# Reading a Helical Surface: A Nanobody Against a Hemerythrin Domain-Containing Protein

How does a small protein hold a surface that is greasy in the middle and acidic around it? The target here, hemerythrin domain-containing protein, poses that problem. Its Pro66, Ile67, Leu132, Leu133 and Ile136 offer nonpolar surface, while Glu58, Glu129 and Glu135 bring negative charge. A binder must satisfy both.

Target sequence: MPKPIKRLVALRPLSREHHHGLLLCWKIKTGLKNHVEPARIKRYADWFFENHLTVHFEIEENQLFPILGTDNLLVQQAVFEHRRIEELFRSTDNLPVILELMASELDHHIRFEERVLFNEIQNKASEAELQLLEEIHREVPDSDQWDDKFWEQPNTSQDTKTLDA

The binder is a nanobody, a single antibody domain that makes contact through three loops, CDR1, CDR2 and CDR3. Residues are numbered sequentially along each chain.

Starting nanobody: QVQLVESGGGLVQAGGSLRLSCAASGLTSRIILSGWFRQAPGKEREFVAAISRKGSAYYADSVKGRFTISRDNSKNTQYLQMNSLKPEDTAVYYCAATTGIALYNPDAWPYWGQGTQVTVSS

Modelled complex:
């Protein structure tokens, strides 16, 4: 297996945000697998979207992607996937299906950015542009600010759940 | 949303100096870079210099050591001091601003001034 590519320091904050996005995908899938009420999962997904993803997409599109340019095919793919993910988050019908699509499409998108797009950006960016990216680093709180940790319910279920049947 | 107004262009003899000014107004809080591009007749617009919000300065190789960019945050104004001017510096100079970090591509800069002519005679 190929070893992970070392991420340049300038891009590590965005890659850490990608880790949180992959964790969101896992939380959604875990909630669905454990039959958590879809509305509980959706409230968290919406909070994450409004507080983290929208800003992340904005930074990428306005600050980072222009290094490659709007005619770059990888940038066009990323922007298309951003719009598609945003459409899924705005959907209100058929929540279990929408949540599954959110998780799978966001996961695919993050992996595309990490494995393909960010490598291309690292190769193209000048030393000056990497220095600028470090200057605009936005510190994101790493504390979890969400109370309903529906993903922490154990796979074994509480004994009370087996008794209710 | 952001308006940029240049001043200070003109005619100067080779070896001379000019100072360009660019005043910014409007929604400037998201601007990461302010700077200058130039366009000579028949050529594409090219990067000249930029200054970041934190004061880091960046220059095209052709102007390093001759041009100096600076900013007065109290006036929302940036300046380009052009020394040791050469005939090949003759161009329309455009003040520009961006919310991004792509220095060299003019298409990545959404805000532009009207341009000011700099002519360097031999």
């Amino acid at each position: 297996m190929p070893k992970p590519i070392k991420r340049l320091v300038a891009l590590r904050p965005l890659s850490r945000e990608h880790h949180h996005g992959l964790l969101l995908c896992w939380k959604i899938k875990t909630g669905l697998k454990n039959h958590v009420e879809p509305a509980r999962i959706k409230r968290y997904a919406d909070w994450f979207f409004e507080n983290h993803l929208t800003v992340h997409f904005e930074i990428e599109e306005n600050q980072l992607f222009p290094i490659l340019g709007t005619d770059n095919l990888l940038v066009q793919q990323a922007v298309f996937e951003h719009r598609r993910i945003e459409e899924l988050f705005r959907s209100t019908d058929n929540l279990p299906v929408i949540l599954e699509l959110m998780a799978s499409e966001l996961d695919h998108h993050i992996r595309f950015e990490e494995r393909v797009l960010f490598n291309e950006i690292q190769n193209k960016a000048s030393e000056a542009e990497l220095q600028l990216l470090e200057e605009i680093h936005r510190e994101v709180p790493d504390s979890d600010q969400w109370d309903d940790k529906f993903w922490e319910q154990p796979n074994t279920s509480q004994d009370t759940k087996t008794l209710d049947a | 949303q952001v308006q940029l107004v240049e001043s200070g262009g003109g005619l100067v003899q080779a070896g001379g100096s000019l100072r360009l000014s660019c005043a910014a107004s409007g929604l400037t809080s998201r601007i990461i870079l302010s700077g200058w591009f130039r366009q000579a007749p028949g050529k594409e617009r090219e990067f000249v210099a930029a200054i970041s919000r934190k004061g880091s300065a960046y220059y095209a190789d052709s102007v390093k050591g001759r041009f100096t960019i600076s900013r007065d945050n109290s006036k929302n104004t940036q300046y380009l001091q052009m020394n040791s001017l050469k005939p090949e510096d003759t161009a329309v100079y455009y003040c520009a601003a961006t919310t991004g970090i792509a220095l060299y591509n003019p298409d990545a800069w959404p805000y532009w001034g009207q341009g000011t002519q700099v002519t360097v005679s031999s």

Every structure and every change in binding described here is computed; none has been measured. Each candidate is compared with the parent, meaning the best design so far.

## The tip of CDR3, beside Asn62 and Gln63

Problem: Gly100 of the binder sits in CDR3 and only grazes the target's Asn62 and Gln63. What happens if a side chain with a negative charge grows there, Gly100→Glu?

Solution: The substitution is predicted to be strongly deleterious, and the parent stands. The model finds no dependable placement for Glu100, so no new contacts can be read. Glycine has no side chain, and the likely trouble is the added bulk, the charge, or both.

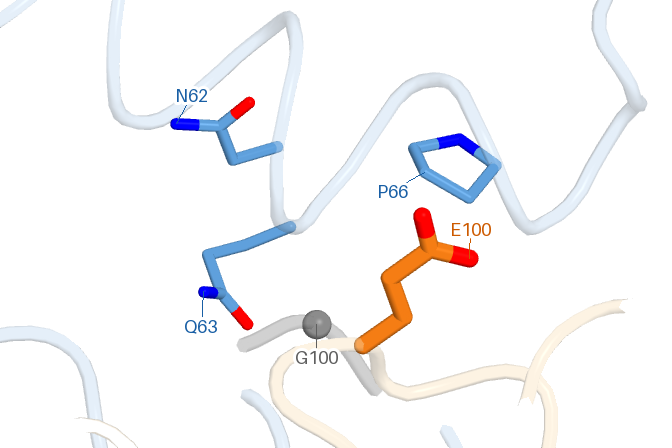
Close-up of Gly100→Glu with the target's Asn62, Gln63 and Pro66; the old side chain is gray, the new one orange and the target's residues blue. Here and below, any dashes link polar atoms that lie close in one sampled model; the text goes by what most predictions agree on, which may be fewer bonds.

Problem: Next door, the binder's Ile101 packs against the target's Ile67, Leu132 and Leu133, and its backbone hydrogen-bonds to the backbone of Gln63. Can a longer, more flexible nonpolar side chain do the same work, Ile101→Met?

Solution: This candidate comes out behind in the prediction, so Ile101 stays. Met101 keeps the backbone bond and even spreads onto Gln63, Ile136 and His137. Elsewhere, though, Tyr58 loses its hydrogen bond to Gln131 and Leu103 its packing on Leu132. Extra contacts at one position apparently do not repay losses at its neighbors.

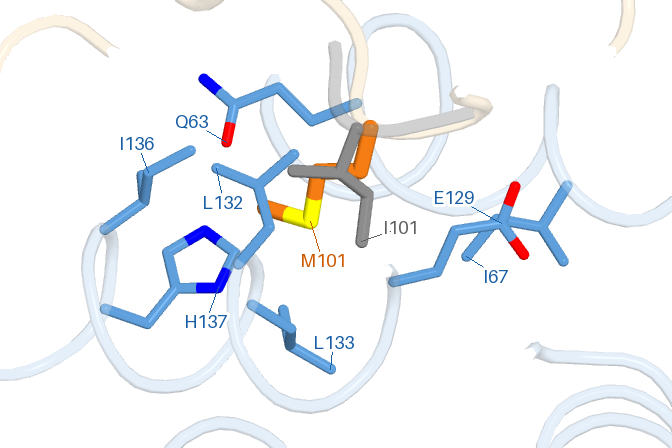
Close-up of Ile101→Met with the target's Gln63, Ile67, Glu129, Leu132, Leu133, Ile136 and His137.

Problem: Now four substitutions arrive together: Leu33→Ile in CDR1, and Ile101→Thr, Leu103→Val and Ala108→Met in CDR3. In the parent, Leu33 packs on Leu132, and Ile101 fills the nonpolar center. Leu103 packs on Ala128, Glu129 and Leu132 while its backbone bonds to Glu129, and Ala108 just brushes Pro66. Does the reshuffled set still cover the surface?

Solution: The set is predicted to destabilize the complex severely, and none of it is carried forward. The modelled placement is too uncertain to yield contacts. Threonine is smaller and more polar than isoleucine, which may weaken the center, but the four changes cannot be separated.

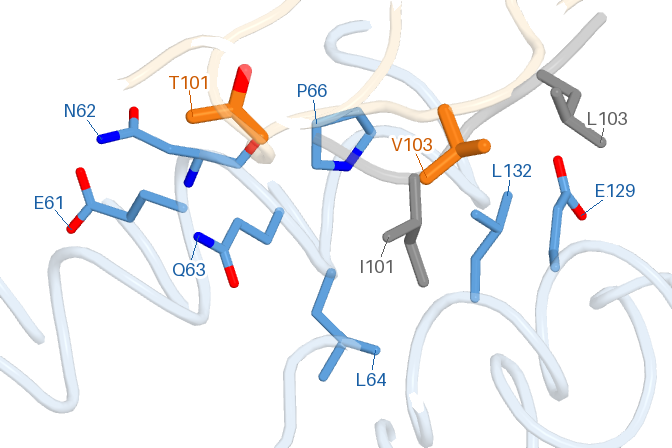
Close-up of Ile101→Thr and Leu103→Val, laid onto the parent's pose, with the target's Glu61, Asn62, Gln63, Leu64, Pro66, Glu129 and Leu132.

## The aromatic and polar contacts around Glu135

Problem: Tyr58 in CDR2 packs on the target's Ala128, Gln131 and Leu132 and hydrogen-bonds to Gln131 and Glu135. Tyr104 in CDR3 packs on Glu129. Are their hydroxyls needed? The candidate combines Tyr58→Phe and Tyr104→Phe with Leu33→Trp, at the residue facing Leu132, and Gly100→Ala, at the one skimming Asn62 and Gln63.

Solution: The combination is predicted to be highly damaging, and the parent is kept. No trustworthy new contacts emerge. Phenylalanine cannot make tyrosine's side-chain hydrogen bonds, a plausible part of the loss, though the other two changes may matter as much.

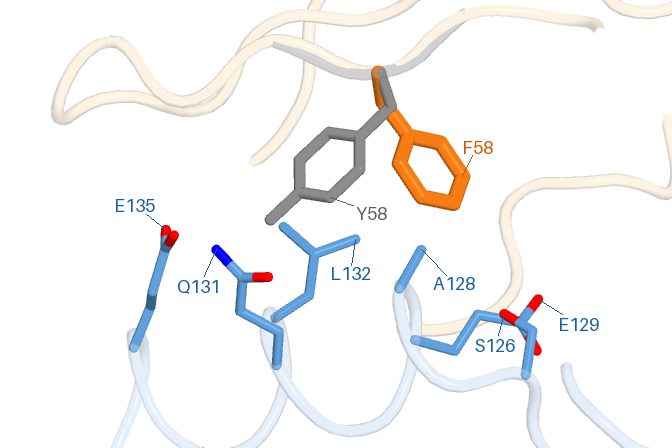
Close-up of Tyr58→Phe, laid onto the parent's pose, with the target's Ser126, Ala128, Glu129, Gln131, Leu132 and Glu135.

Problem: What if the binder simply becomes larger? Lys54→Arg changes a CDR2 side chain that packs on Glu135 and hydrogen-bonds to its backbone. In CDR3, Ala102→Trp alters a contact with Pro66 and Ile67, Leu103→Phe one with Ala128, Glu129 and Leu132, and Ala108→Val a light touch on Pro66.

Solution: The enlarged candidate falls far behind in the prediction and is dropped. Where its new side chains would rest remains unresolved. Tryptophan is much larger than alanine, so crowding is a reasonable suspicion, but the grouped result does not prove it.

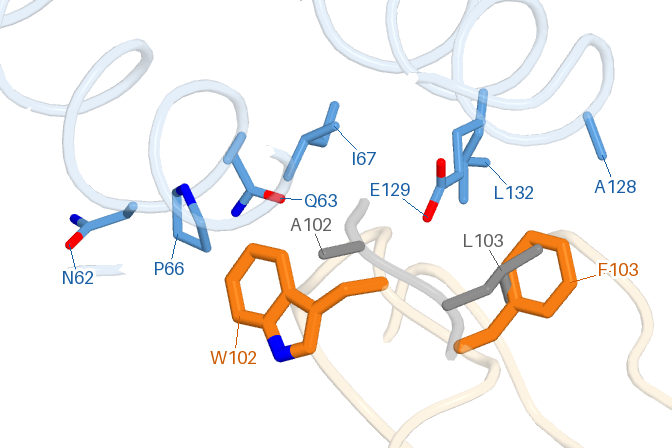
Close-up of Ala102→Trp and Leu103→Phe with the target's Asn62, Gln63, Pro66, Ile67, Ala128, Glu129 and Leu132.

Problem: Lys54→Arg returns in different company: Thr28→Ile in CDR1, and Asn105→Asp and Trp109→Tyr in CDR3. Lys54 has its contacts with Glu135, and Asn105 lightly meets the target's Pro66 and Gly69. Thr28 and Trp109 have no steady target contact. Can such mostly peripheral positions be altered freely?

Solution: Together they are predicted to be strongly deleterious; the parent remains. The new interface cannot be placed with confidence, and the parent's contacts do not explain the size of the loss. Even residues that do not touch the target may help support the loops.

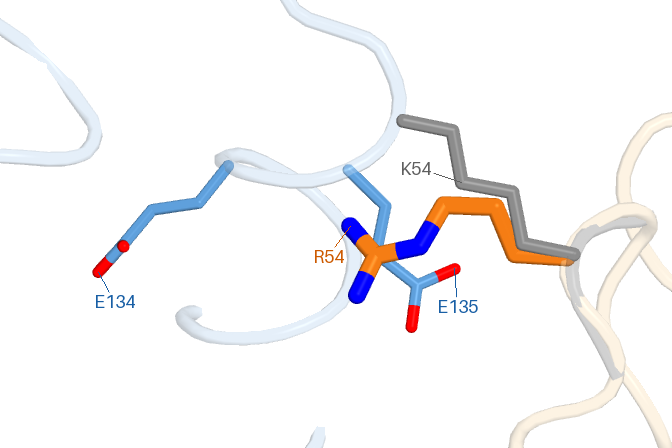
Close-up of Lys54→Arg, laid onto the parent's pose, with the target's Glu134 and Glu135.

Problem: Ser52 in CDR2 hydrogen-bonds to the target's Glu135. How much rests on that one small side chain? Ser52→Gly removes it.

Solution: The prediction calls the removal deleterious, and Ser52 is retained. Gly52 makes no steady contact with the target. Ile101 gains packing on Ile136, but Arg30 loses its salt bridge with Glu58, and Tyr58 loses both its packing on Gln131 and its hydrogen bond there. Glycine has no hydroxyl to offer Glu135, which probably accounts for part of the deficit.

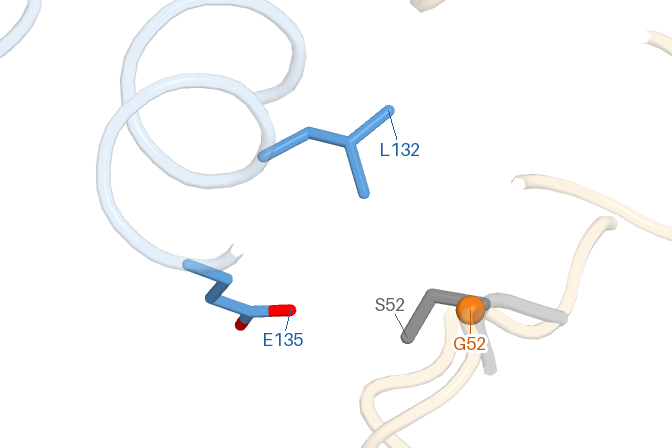
Close-up of Ser52→Gly with the target's Leu132 and Glu135.

## Charge and bulk at the edges

Problem: Back at Gly100, beside Asn62 and Gln63, a positive charge might be expected to suit an acidic target. How does Gly100→Arg fare?

Solution: The substitution is predicted to be severely damaging, so glycine stays. Arg100 has no reliable modelled position. Since a large side chain of the opposite charge also fared badly here, size seems a better explanation than the sign of the charge.

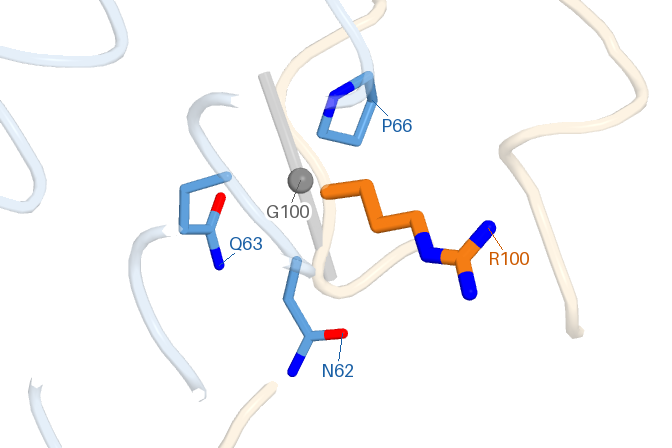
Close-up of Gly100→Arg with the target's Asn62, Gln63 and Pro66.

Problem: Tyr104 lies against Glu129 at one side of CDR3. Could Tyr104→Arg trade that aromatic contact for a salt bridge?

Solution: On its own, this change puts the candidate far behind in the prediction, and Tyr104 is kept. No salt bridge can be claimed, because the new pose is not dependable. Arginine lacks tyrosine's aromatic ring, and attraction to Glu129 apparently does not make up for it.

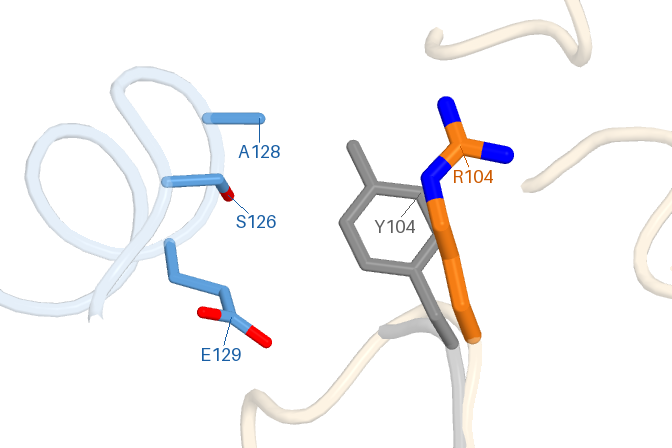
Close-up of Tyr104→Arg with the target's Ser126, Ala128 and Glu129.

Problem: Suppose charges are redistributed on a larger scale. Arg30→Lys affects the CDR1 salt bridge with Glu58; Ser52→Arg and Ser56→Asp replace two CDR2 residues that hydrogen-bond to Glu135; Ile101→Lys puts an amine where Ile67, Leu132 and Leu133 are packed. Does the acidic surface reward the exchange?

Solution: Quite the reverse: the set is predicted to destabilize the complex strongly, and nothing is carried forward. The model leaves the new contacts undefined. A charged lysine suits a nonpolar center poorly, and an aspartate near Glu135 should be repelled, but their separate shares are unknown.

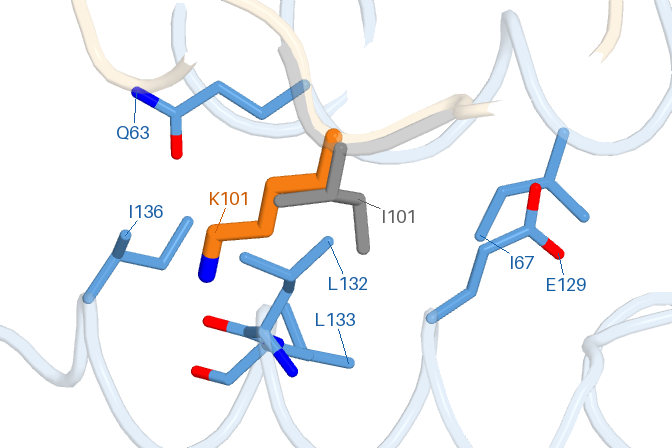
Close-up of Ile101→Lys, laid onto the parent's pose, with the target's Gln63, Ile67, Glu129, Leu132, Leu133 and Ile136.

Problem: Can CDR2 give up its aromatic ring while CDR3 is rebuilt? Tyr58→Val alters the residue on Ala128, Gln131, Leu132 and Glu135. Gly100→Leu adds bulk near Asn62 and Gln63, Tyr104→Arg changes the contact with Glu129, and Asn105→His the slight one with Pro66 and Gly69.

Solution: The rebuilt candidate is predicted to be far inferior, leaving the parent in place. Its contacts cannot be assigned. Valine has neither the ring nor the hydroxyl of tyrosine, yet Tyr104→Arg is already strongly damaging alone, so the blame cannot be pinned on position 58.

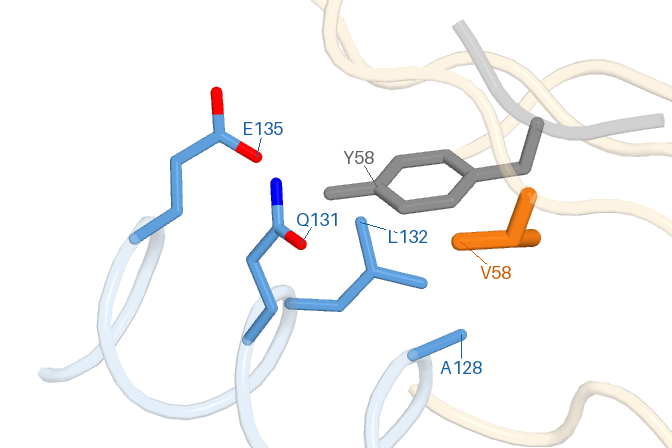
Close-up of Tyr58→Val with the target's Ala128, Gln131, Leu132 and Glu135.

Problem: Ser52 bonds to Glu135 through a small hydroxyl-bearing side chain. Tyrosine also carries a hydroxyl, on a much larger frame. Is Ser52→Tyr an acceptable exchange?

Solution: It is predicted to be highly deleterious, and Ser52 survives again. Tyr52 is not confidently placed against the target. Keeping a hydroxyl is evidently not enough; the extra size is the likely obstacle.

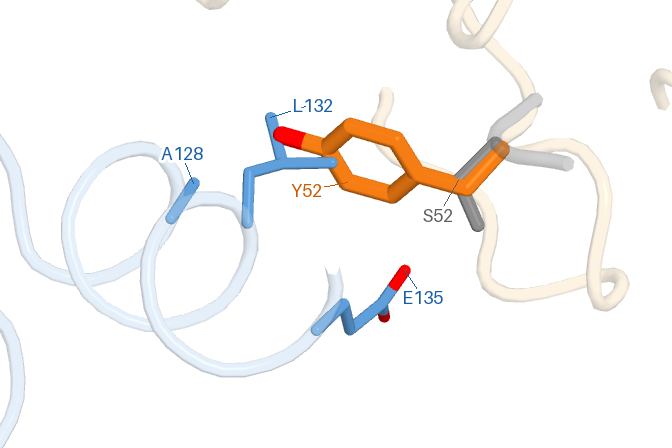
Close-up of Ser52→Tyr, laid onto the parent's pose, with the target's Ala128, Leu132 and Glu135.

## The flanks of CDR1 and CDR3

Problem: Consider four substitutions at quieter positions. Leu33→Val trims the CDR1 residue that packs on Leu132, and Thr99→Leu enlarges a CDR3 residue that skims Asn62 and Gln63. Ser34→Thr and Asp107→Asn change residues without steady target contact. What is the net effect?

Solution: The group is predicted to be beneficial, and all four changes enter the new parent. Val33 still packs on Leu132, and Leu99 now packs on Asn62. Tyr58 loses its bond to Gln131 and Leu103 its packing on Ala128. The larger Leu99 may help by covering more surface, but no single member of the group can claim the gain.

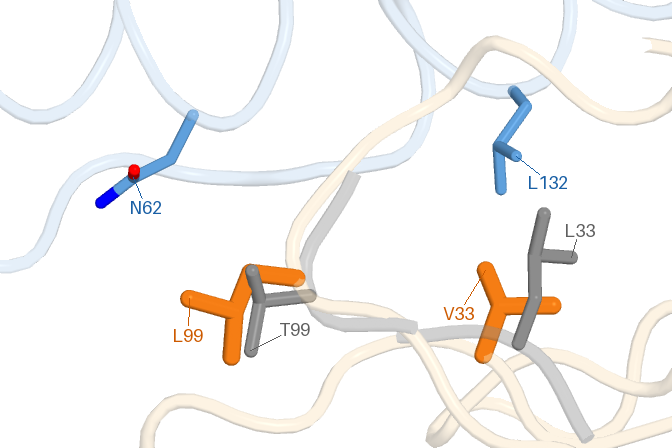
Close-up of Thr99→Leu and Leu33→Val with the target's Asn62 and Leu132.

Problem: In this new parent, Ile32 packs on Gln63 and Ile136, Ser52 bonds to Glu135, and Gly100 brushes Asn62, Gln63 and Leu132. Leu103 packs on Glu129 and Leu132, with its backbone bonded to Glu129. Can all four change at once, as Ile32→Leu, Ser52→Pro, Gly100→Ser and Leu103→Ala?

Solution: The prediction puts this candidate far behind, and the parent is unchanged. No settled contacts replace the old ones. Proline lacks serine's hydroxyl and alanine offers less nonpolar surface than leucine, so both may contribute.

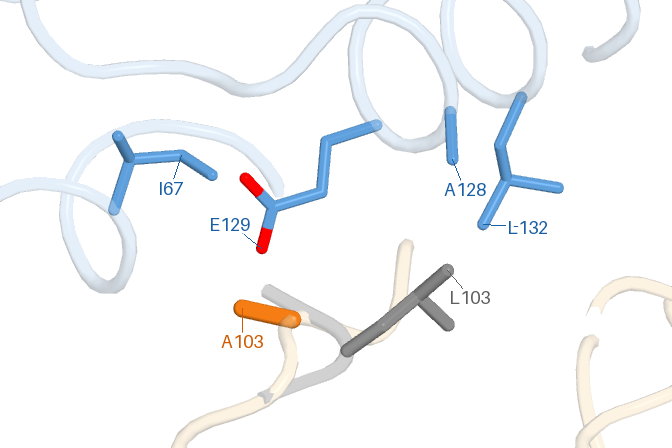
Close-up of Leu103→Ala, laid onto the parent's pose, with the target's Ile67, Ala128, Glu129 and Leu132.

Problem: Thr98 lies at the start of CDR3 and has no steady contact with the target. Can Thr98→Asn, a swap of one polar residue for another, matter at all?

Solution: It comes out ahead in the prediction, and Asn98 joins the parent. The new residue still makes no steady contact with the target, so the interface does not explain the gain. An effect within the nanobody itself is possible, but unproven.

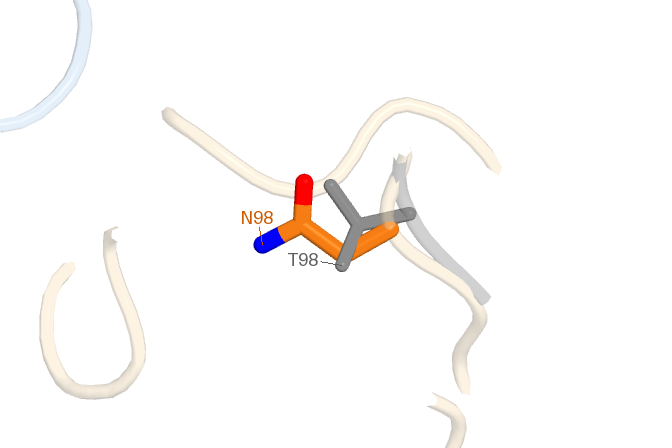
Close-up of Thr98→Asn, where no target residue is close enough to be drawn.

## The nonpolar center and its neighbors

Problem: How polar can the contact surface become? Ser56→Asn changes a bond to Glu135, and Leu99→His the packing on Asn62. Ile101→Gln alters the residue on Ile67, Glu129, Leu132 and Leu133, and Leu103→His the one on Glu129 and Leu132.

Solution: The polar set is predicted to be severely deleterious, and the parent holds. The model cannot fix the new side chains in place. Replacing three nonpolar residues with polar ones probably weakens packing, although the result belongs to the whole set.

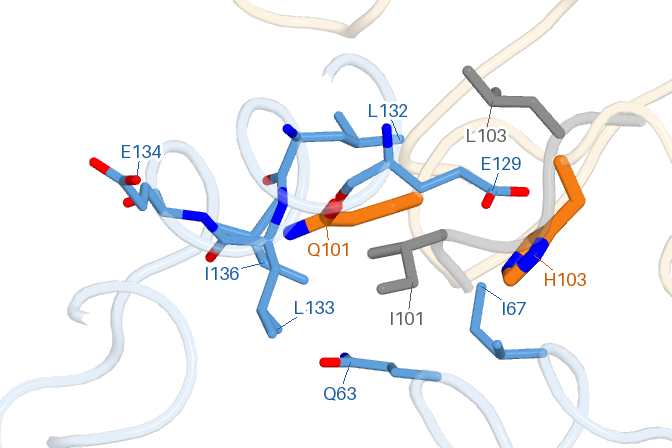
Close-up of Ile101→Gln and Leu103→His, laid onto the parent's pose, with the target's Gln63, Ile67, Glu129, Leu132, Leu133, Glu134 and Ile136.

Problem: Would a center that stays nonpolar tolerate new surroundings? Ile101→Val and Leu103→Phe preserve that character against Ile67, Leu132 and Leu133. Alongside them, Gly100→Lys changes the residue skimming Asn62, Gln63 and Leu132, and Tyr104→Gln the one packed on Ser126 and Glu129.

Solution: This candidate, too, is predicted to be strongly damaging and is set aside. Its contacts stay unresolved. Lysine brings bulk to position 100 and glutamine removes an aromatic ring, either of which could outweigh the conservative changes.

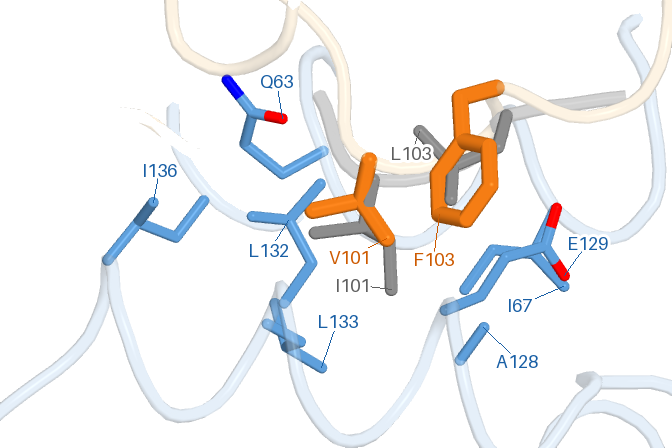
Close-up of Ile101→Val and Leu103→Phe with the target's Gln63, Ile67, Ala128, Glu129, Leu132, Leu133 and Ile136.

Problem: Ile32 in CDR1 packs on the target's Ile136. Does the slightly smaller Ile32→Val change the balance?

Solution: The substitution is predicted to be neutral, so the parent keeps Ile32. Val32 packs on both Leu132 and Ile136, while Tyr58 regains packing on Gln131 and a hydrogen bond to Glu135. Both side chains are nonpolar and similar in size, which fits the even result, though the added contacts bring no predicted advantage.

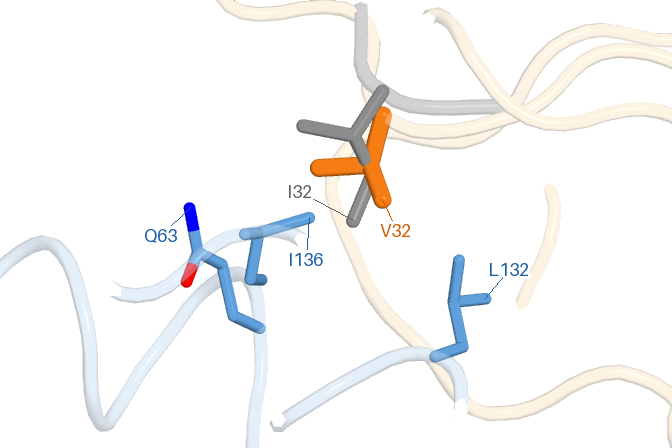
Close-up of Ile32→Val with the target's Gln63, Leu132 and Ile136.

The best design is therefore the parent carrying Leu33→Val, Ser34→Thr, Thr98→Asn, Thr99→Leu and Asp107→Asn. It is predicted to be far better than the starting nanobody, with moderate confidence in its modelled interface.

Final nanobody: QVQLVESGGGLVQAGGSLRLSCAASGLTSRIIVTGWFRQAPGKEREFVAAISRKGSAYYADSVKGRFTISRDNSKNTQYLQMNSLKPEDTAVYYCAANLGIALYNPNAWPYWGQGTQVTVSS

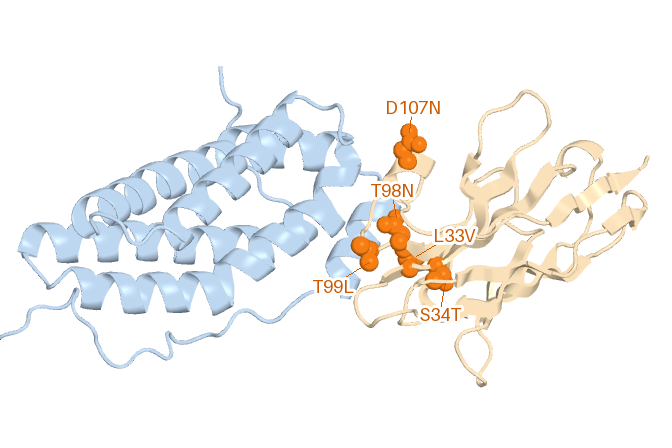
The whole final complex, with the target pale blue, the binder pale orange, and the side chains that differ from the start shown as orange spheres.

## What this target wants from a binder

The predictions favor a nonpolar center built on Ile101, set against Ile67, Leu132 and Leu133. Even Met falls behind there, and the other replacements fail in groups. Leu103 and Ala102 support this center in the model, but neither is tested alone. In CDR1, position 32 accepts Ile or Val, and position 33 can carry Val within a favorable group.

Around the center, small and precise side chains do best. Position 100 favors glycine: Glu and Arg each fail alone, and every other replacement sits in a failing group. Position 52 favors serine, whose hydroxyl meets Glu135; glycine is worse and tyrosine much worse. Tyr104 is preferred beside Glu129, where arginine alone is strongly damaging.

Arg30, Lys54, Ser56 and Tyr58 supply the remaining polar contacts with Glu58, Glu135 and, in some models, Gln131. Keeping them is prudent rather than proven, because their replacements come only in groups. Leu99 and Asn98 belong to the favored design, the first with shared credit and the second without a visible contact to explain it.

What the predictions advise against is bulk at positions 100 and 52, and trust in charge attraction alone. An acidic surface does not reward every added positive charge, and a longer list of contacts does not guarantee a better binder.